# Fitting an antibody to the charged helices of a terminase small subunit

A helical surface that mixes acids, bases and greasy side chains poses an awkward chemical problem. A binder has to cover the nonpolar patches while finding a partner for each charge it takes out of water. The surface here belonged to the terminase small subunit from Caudoviricetes, the tailed phages, and the binder was an antibody Fv.

Target sequence: MARRSNLQIYIDNVAIAAKRKLTAAEKAKLVKAYNAGDGRVSADTASEIIHKGKPSVGQRAAYDDLNKQAQKQSSEELVDSRSTLYGTFCGRADLTVDLMERLQKHPKWPAIPSWGKWALTMLVEKIGRIVEGDPSYDDNWKDIGGYAELARRNSVGEKA

Starting antibody: VH: QVQLQESGPGLVKPSQTLSLSCTVSGGSYNRIFIHWSWIRQYPGKGLEWIGYIRVSGKTKYNPSLKSRITISQHTSENQFSLKLNSVTVADTAVYYCARQDNFTLSPWAFDIWGQGTMVTVSS VL: QSVLTQPPSASGSPGQSVTISCTGTSSDIGSFYVFSWYQHHPGKAPKLIISENSKRPSGVPDRFSGSKSGNTASLTVSGLQAEDEAEYYCSSADDDYVQVFGGGTKLTVL

The two are predicted to dock like this:
Amino acid sequence: MARRSNLQIYIDNVAIAAKRKLTAAEKAKLVKAYNAGDGRVSADTASEIIHKGKPSVGQRAAYDDLNKQAQKQSSEELVDSRSTLYGTFCGRADLTVDLMERLQKHPKWPAIPSWGKWALTMLVEKIGRIVEGDPSYDDNWKDIGGYAELARRNSVGEKA
Amino acid sequence: QVQLQESGPGLVKPSQTLSLSCTVSGGSYNRIFIHWSWIRQYPGKGLEWIGYIRVSGKTKYNPSLKSRITISQHTSENQFSLKLNSVTVADTAVYYCARQDNFTLSPWAFDIWGQGTMVTVSS
Amino acid sequence: QSVLTQPPSASGSPGQSVTISCTGTSSDIGSFYVFSWYQHHPGKAPKLIISENSKRPSGVPDRFSGSKSGNTASLTVSGLQAEDEAEYYCSSADDDYVQVFGGGTKLTVL
């Protein structure tokens, strides 16, 4: 199960917002606009490609956040696809999910900021790899350090 | 977007096994944080959680039904299924499949539901 | 097993606010911490309207709000509209991670 690029996720999300399949020509135009805009396509540009006109109020709202949504979805799919790609590690996946369930059941979990929830999820995934796999594999320990440092920077408002 | 669709017979005789399947389309099935779930609504009563399956194959069942439930999956077909053994009239309900995605900001929530399928248990 | 208790019915006039409660009848441990709410119109699939006690999914109007105090969750529907007439269910996981639904509340818009 291959993960999608940010561009592919964006294109798929445009099709969802348009409520139809896109033609090859429409996809090619969106790819060109996406690359020209460094991964950002305005609602006006998307609407001109898909609807050959300016967006309605509802279409504008639907299109304006698609690039941000694609980035968020790409990050979520990357975490899930890496866990899936280790297919013989079903025990590691279950340990990871069980630990996350316990964290997420905690009454204070909803108040944790999104950067904290993300960092904790990535840390728990690495804990699962260490416990169920080879604890001598240093990349898992390095990754724990990296995610902890990213969370530390966010906790004090430090930009990466 | 992700869509779920139940299928199976609408009529089952008492003492037989109720068999339903749920097809997942418009998105990835193979996500470890998802609980692919079955929920039913008994006529004149509310919703009852039946159980879930993870992509790993791990299941969890409602203790009140546990002895009669089997949830299984065909991951290459993006499908999961429910078998409920030894049915009685009390199992007459609308059966839903649903996605519970525990990865993001909506843990413990069923964010996508199938349309539901009515199953009647009658002789 | 743990139970979530809702009033069987609630009502309000258009433009008013209604609050629906959902209370856990827990054992000797506080079992329910994270609640979700569902709107169910007959013949349609249930729709998630509140997650994590108070969060609205995209597309849910801001007149729906949720809160939690102890073992009790509350759903408030303000500015009632005719389309809000539906059944409303709360849900939460108990200490054994069994998903529990409340008995449901039929909201009538007068």

All structures were modeled rather than measured, so every effect on binding is a prediction too. Residues are numbered sequentially along each chain, without an antibody numbering scheme. In each round, a script applied changes to the best design so far.

## The heavy-chain loops and the acidic patches

Round 1 combined heavy-chain S56Y+F103Y. The serine had hydrogen-bonded to target D94, and the phenylalanine had rested against target E76, V79, W118 and T121. Compared with the starting design, the variant showed a large loss of predicted affinity. It could not be placed reliably on the target, so no contacts revealed which tyrosine was responsible.

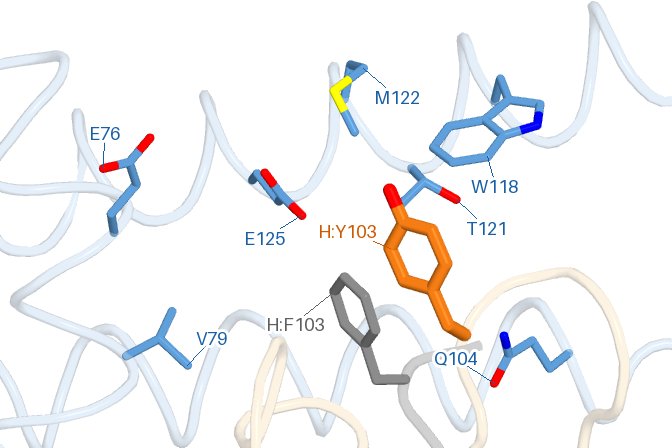
Heavy-chain F103Y, with the old side chain gray, the new one orange, and target residues including E76, V79, W118 and T121 blue. The close-ups each come from a single predicted structure, whose polar contacts are dashed; the discussion ignores those that don't recur across predictions.

Round 2 made heavy-chain R31L and light-chain N53L+Y97R. The arginine had formed a salt bridge with target D80, the asparagine had grazed target P110, and the tyrosine had lain against target E101 and K105. This variant was predicted to engage the target far less strongly than the start, and its binding position was uncertain. One possible cause was the new positive charge beside target K105.

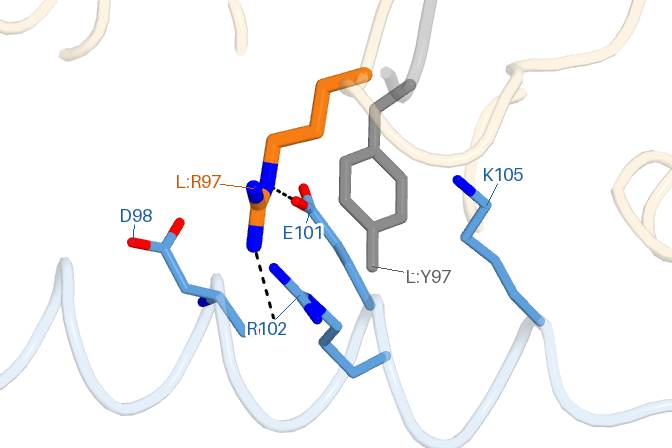
Light-chain Y97R with target D98, E101, R102 and K105.

Round 3 tried heavy-chain I32Y+F33Y+R54H. The isoleucine had touched target A93, and the phenylalanine had covered target T96, V97 and M100. The arginine had paired with target D94, D98 and E101 while leaning on V97. The combination was modeled as strongly affinity-lowering, with no dependable structure. Histidine is short and mostly neutral, so it probably could not replace arginine among those acids, although the tyrosines may also have hurt.

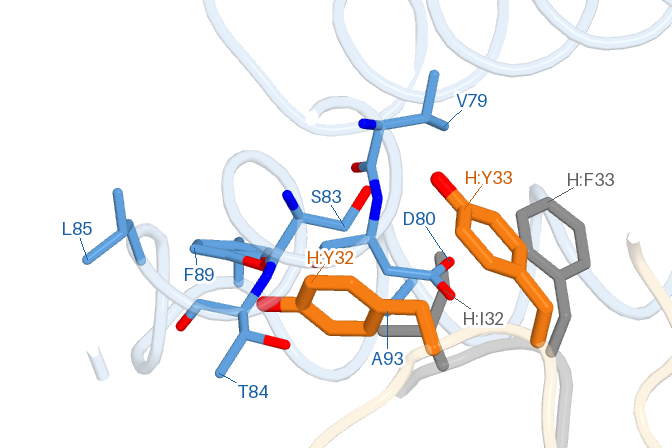
Heavy-chain I32Y+F33Y, overlaid on the earlier design's pose, with target D80, T84, F89 and A93.

## The light chain around target K105 and P110

Round 4 introduced light-chain N53H+A93V. The asparagine had brushed target P110, and the alanine had made a backbone hydrogen bond to target K105. With these changes in place, predicted binding was weaker than for the start.

The histidine still only brushed the proline, and the valine hardly reached the lysine. Target K105 gained a backbone hydrogen bond with light-chain D94 but lost those with light-chain positions 31 and 93, along with its packing against heavy-chain W108. The branched valine may have disturbed the fit around it.

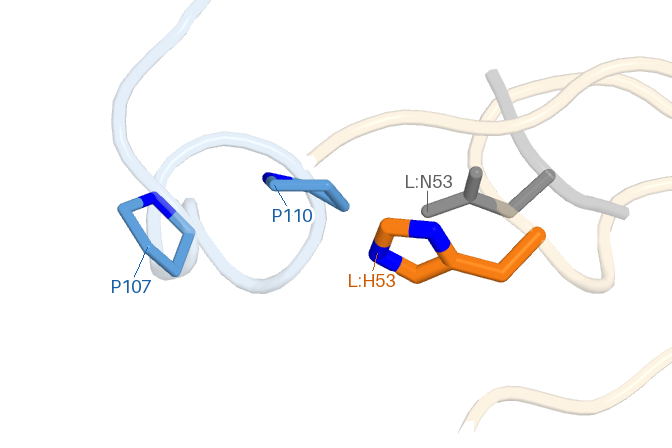
Light-chain N53H with target P107 and P110.

Round 5 tested light-chain Y33F+E52Y. The tyrosine had sat against target P107, while the glutamate had touched target P110 and formed a salt bridge with K117. The pair left the antibody a weaker predicted binder.

The antibody shifted, bringing light-chain F33 against target Q104 and K105. Light-chain Y52 hydrogen-bonded to target W109 and packed against it and P110. These gains apparently did not repay the loss of the salt bridge and of the backbone bond between light-chain S31 and target K105.

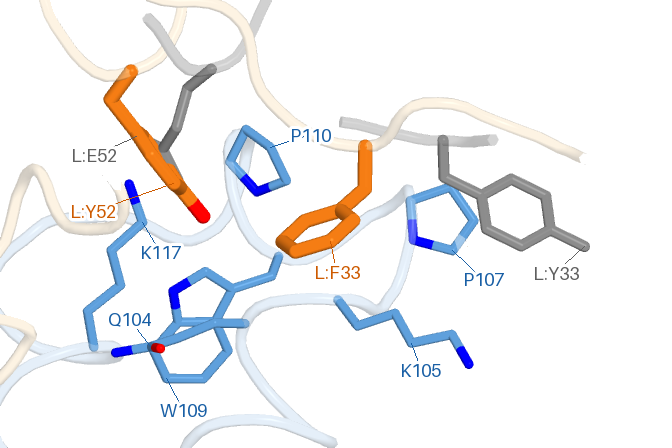
Light-chain Y33F+E52Y with target Q104, K105, P107, W109, P110 and K117.

## The third heavy-chain loop and its light-chain neighbors

Round 6 joined heavy-chain F103I+P107L to light-chain E52T. The phenylalanine had occupied the patch around target W118, the proline had met target Q104, and the glutamate had paired with target K117. The computed effect on binding was highly unfavorable, and no trustworthy arrangement emerged. Removing the glutamate's charge may again have mattered, as may replacing a loop-stiffening proline.

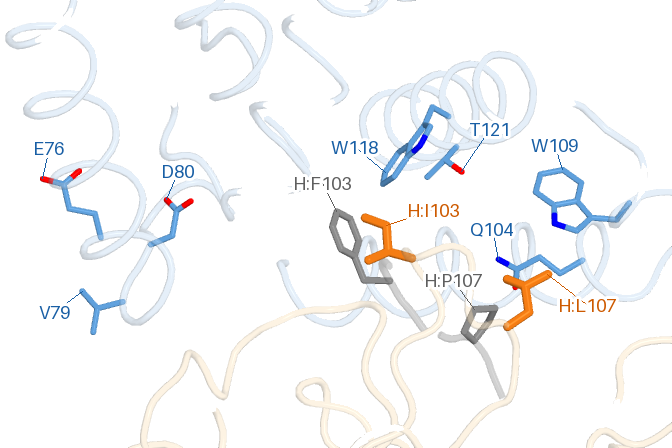
Heavy-chain F103I+P107L with target E76, V79, Q104, W118 and T121.

Round 7 paired heavy-chain F103N with light-chain Y33F, replacing the rings that had contacted the target's W118 patch and P107, respectively. Compared with the start, this binder showed a gain in predicted affinity and became the best design so far.

In the shifted complex, the asparagine only skimmed target T121, and light-chain F33 lay against target Q104 and K105. Heavy-chain I32 reached target T96, and heavy-chain W108 traded packing on target K105 for a hydrogen bond to Q104. Light-chain D95 gained a backbone bond to target K105 as light-chain S31 lost one. Since light-chain Y33F had also appeared in a losing pair, the small polar asparagine may have helped the antibody settle differently, but neither change was tested alone. Both were carried forward.

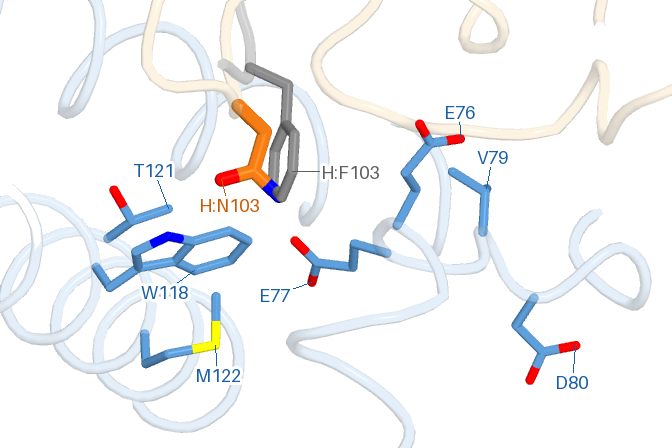
Heavy-chain F103N with target E76, V79, W118 and T121.

Round 8 made heavy-chain N103R and light-chain E52Y+Y97K. The asparagine had been just within reach of target T121, the glutamate had contacted target P110 and K117, and the tyrosine had covered target E101 and K105. The variant was predicted to engage the target much less strongly than the best design so far, and its placement was unresolved. Every change made the antibody more positive, which plausibly suited the target's lysines poorly.

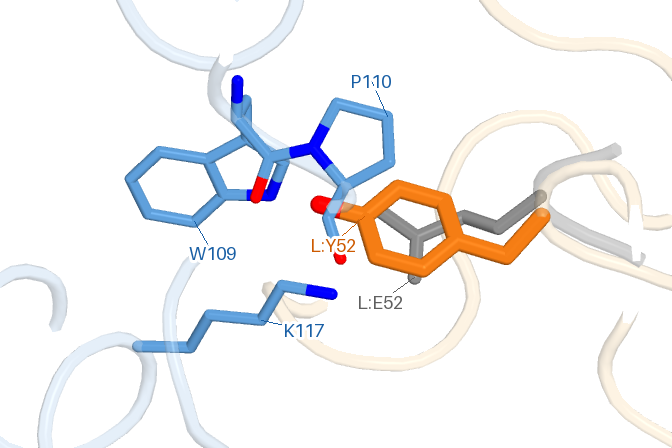
Light-chain E52Y, overlaid on the earlier design's pose, with target W109, P110 and K117.

## Along the helix from target C90 to K105

Round 9 combined heavy-chain S56D with light-chain Y97N. The serine had touched target C90 and hydrogen-bonded to D94, while the tyrosine had rested on target E101 and K105. The pair was modeled as sharply affinity-lowering. No reliable complex was available to show why, but an acid beside target D94 and the loss of aromatic packing were both reasonable suspects.

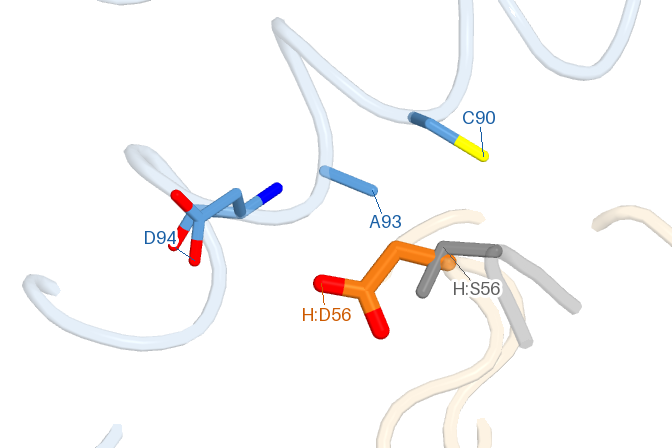
Heavy-chain S56D with target C90, A93 and D94.

Round 10 tried heavy-chain F33R+L105G with the light-chain reversal F33Y. Heavy-chain F33 had covered target T96, V97, M100 and T121, the leucine had met target S114, and light-chain F33 had contacted target Q104 and K105. With these changes, predicted binding was far weaker than for the best design so far.

The antibody moved, and the arginine formed a salt bridge with target E125. The glycine made no lasting contact, and the tyrosine lay against target K105 and P107. The contacts that heavy-chain I32 and W108 and light-chain D95 had gained in round 7 disappeared, though older backbone bonds to target K105 returned. A new charge pair was probably poor compensation for uncovering a nonpolar patch.

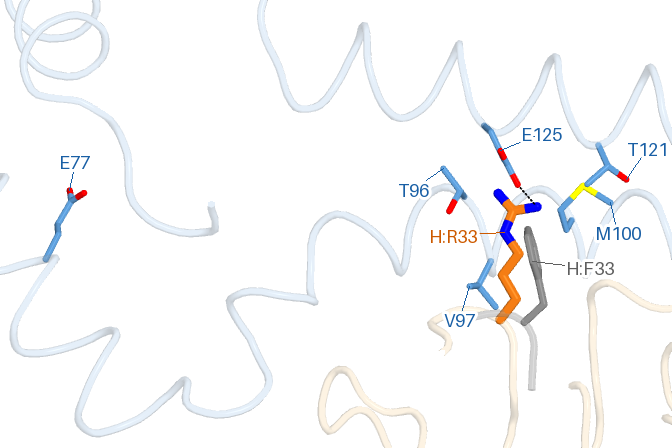
Heavy-chain F33R with target T96, V97, M100, T121 and E125.

Round 11 introduced heavy-chain H35W+R99Y. The histidine had hydrogen-bonded to target E101, whereas the arginine had no persistent target contact. The changes left the antibody a much weaker predicted binder, without a well-defined position. Tryptophan may have been too bulky for the histidine's place, or either change may have disturbed the loops' support.

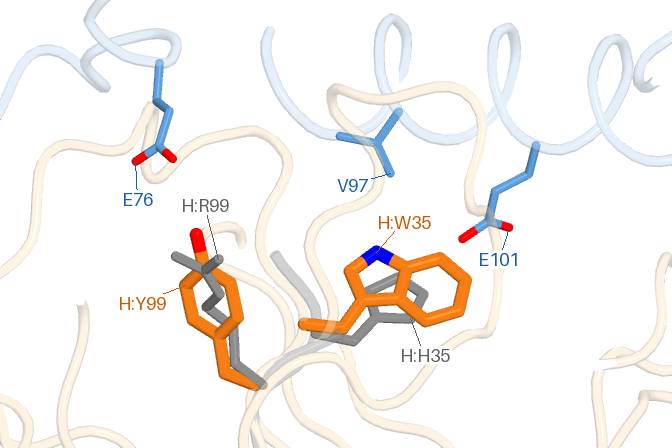
Heavy-chain H35W+R99Y, overlaid on the earlier design's pose, with target E76, V97 and E101.

## The edges of the interface

Round 12 made heavy-chain R31G and light-chain V34S+V98N. None of these residues held a steady target contact in the best design so far, the arginine having lost its original salt bridge. The computed effect on binding was favorable, and all three changes were carried forward.

The serine grazed target P110, while the glycine and asparagine found no consistent partner. As the antibody shifted, light-chain F32 met target K105 and light-chain Y97 met target R102, while heavy-chain I32 left target T96. Direct contacts did not explain the gain, which may have come from altered loop shape.

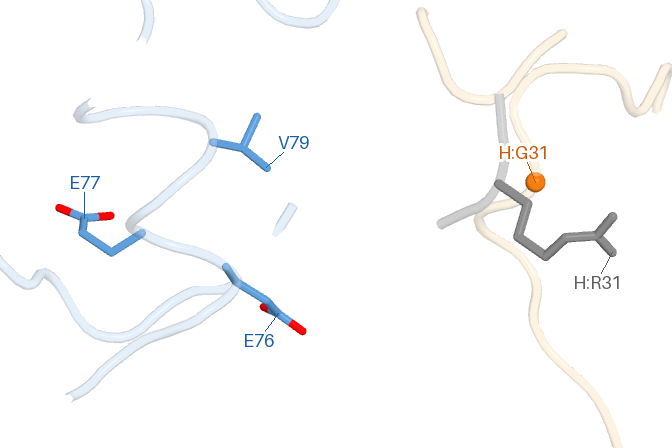
Heavy-chain R31G with target E76, E77 and V79.

Round 13 tested heavy-chain S56E+L105Y. The serine had still contacted target C90 and D94, and the leucine had lightly touched target S114. Against the best design so far, the variant showed a large loss of predicted affinity and could not be positioned with confidence. Tyrosine, aspartate and glutamate had now each replaced this serine in losing combinations, suggesting that the spot suited a small, neutral side chain.

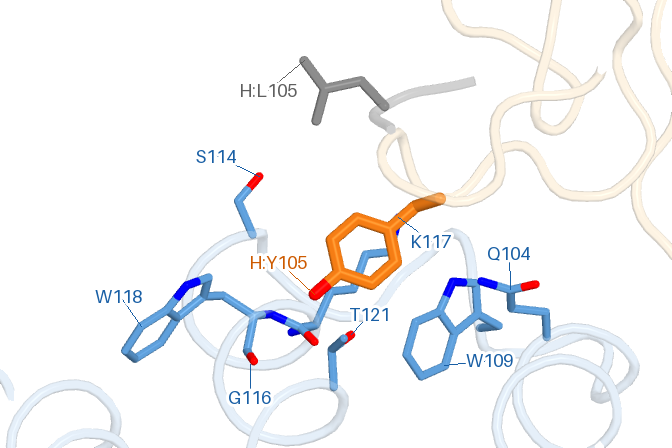
Heavy-chain L105Y, overlaid on the earlier design's pose, with target W109, S114, K117 and W118.

Round 14 combined heavy-chain N102L+L105S with light-chain S31R. The asparagine had made a backbone hydrogen bond to target Q104, while the leucine and serine had skimmed target S114 and P107, respectively. The variant was predicted to engage the target far less strongly than the best design so far.

The backbone bond survived, but neither the new serine nor the arginine held a contact. Light-chain D95 lost its salt bridge to target K105, and light-chain F33 and Y97 lost their packing on target Q104 and R102, respectively. The cost therefore seemed to arise partly beyond the changed positions.

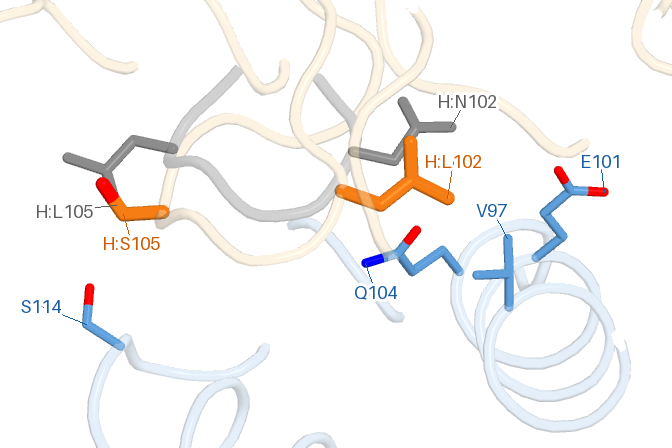
Heavy-chain N102L+L105S with target V97, E101, Q104 and S114.

## The whole interface

The best design overall came from round 12 and carried heavy-chain R31G+F103N and light-chain Y33F+V34S+V98N. Its predicted binding was far better than the start's, with moderate confidence in the modeled interface.

Final antibody: VH: QVQLQESGPGLVKPSQTLSLSCTVSGGSYNGIFIHWSWIRQYPGKGLEWIGYIRVSGKTKYNPSLKSRITISQHTSENQFSLKLNSVTVADTAVYYCARQDNNTLSPWAFDIWGQGTMVTVSS VL: QSVLTQPPSASGSPGQSVTISCTGTSSDIGSFFSFSWYQHHPGKAPKLIISENSKRPSGVPDRFSGSKSGNTASLTVSGLQAEDEAEYYCSSADDDYNQVFGGGTKLTVL

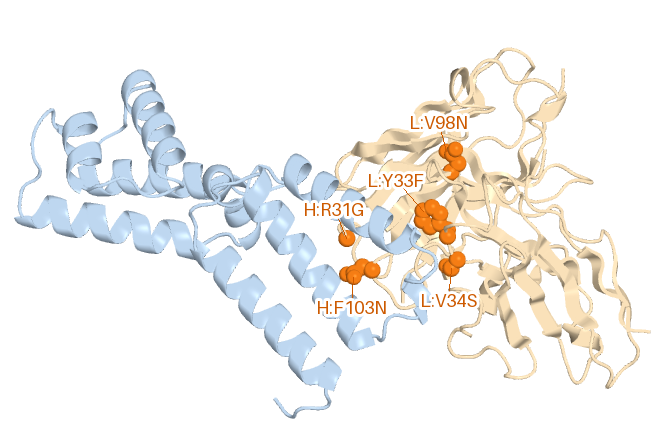
The final complex, with the target pale blue, the antibody pale orange, and side chains that differ from the start as orange spheres.

The predictions favored a binder that matched the target's main helix section by section. Nonpolar heavy-chain I32, F33 and V55 covered the strip containing target F89, A93, V97 and M100. Positive heavy-chain R54 and K58 met the acidic cluster of target D94, D98 and E101, supported by hydrogen bonds from heavy-chain H35 and the small S56. Aromatic heavy-chain W108 and light-chain F32, F33 and Y97 gathered around target Q104 and K105, while acidic light-chain D95 and E52 paired with target K105 and K117, respectively.

Because changes always came in groups, preferences at single positions remained inferences. Asparagine fared best at heavy-chain 103. The predictions disfavored combinations that put bulk or an acid at heavy-chain 56, enlarged heavy-chain H35, replaced heavy-chain L105, removed the charge of heavy-chain R54 or light-chain E52, or gave up the rings of heavy-chain F33 or light-chain Y97.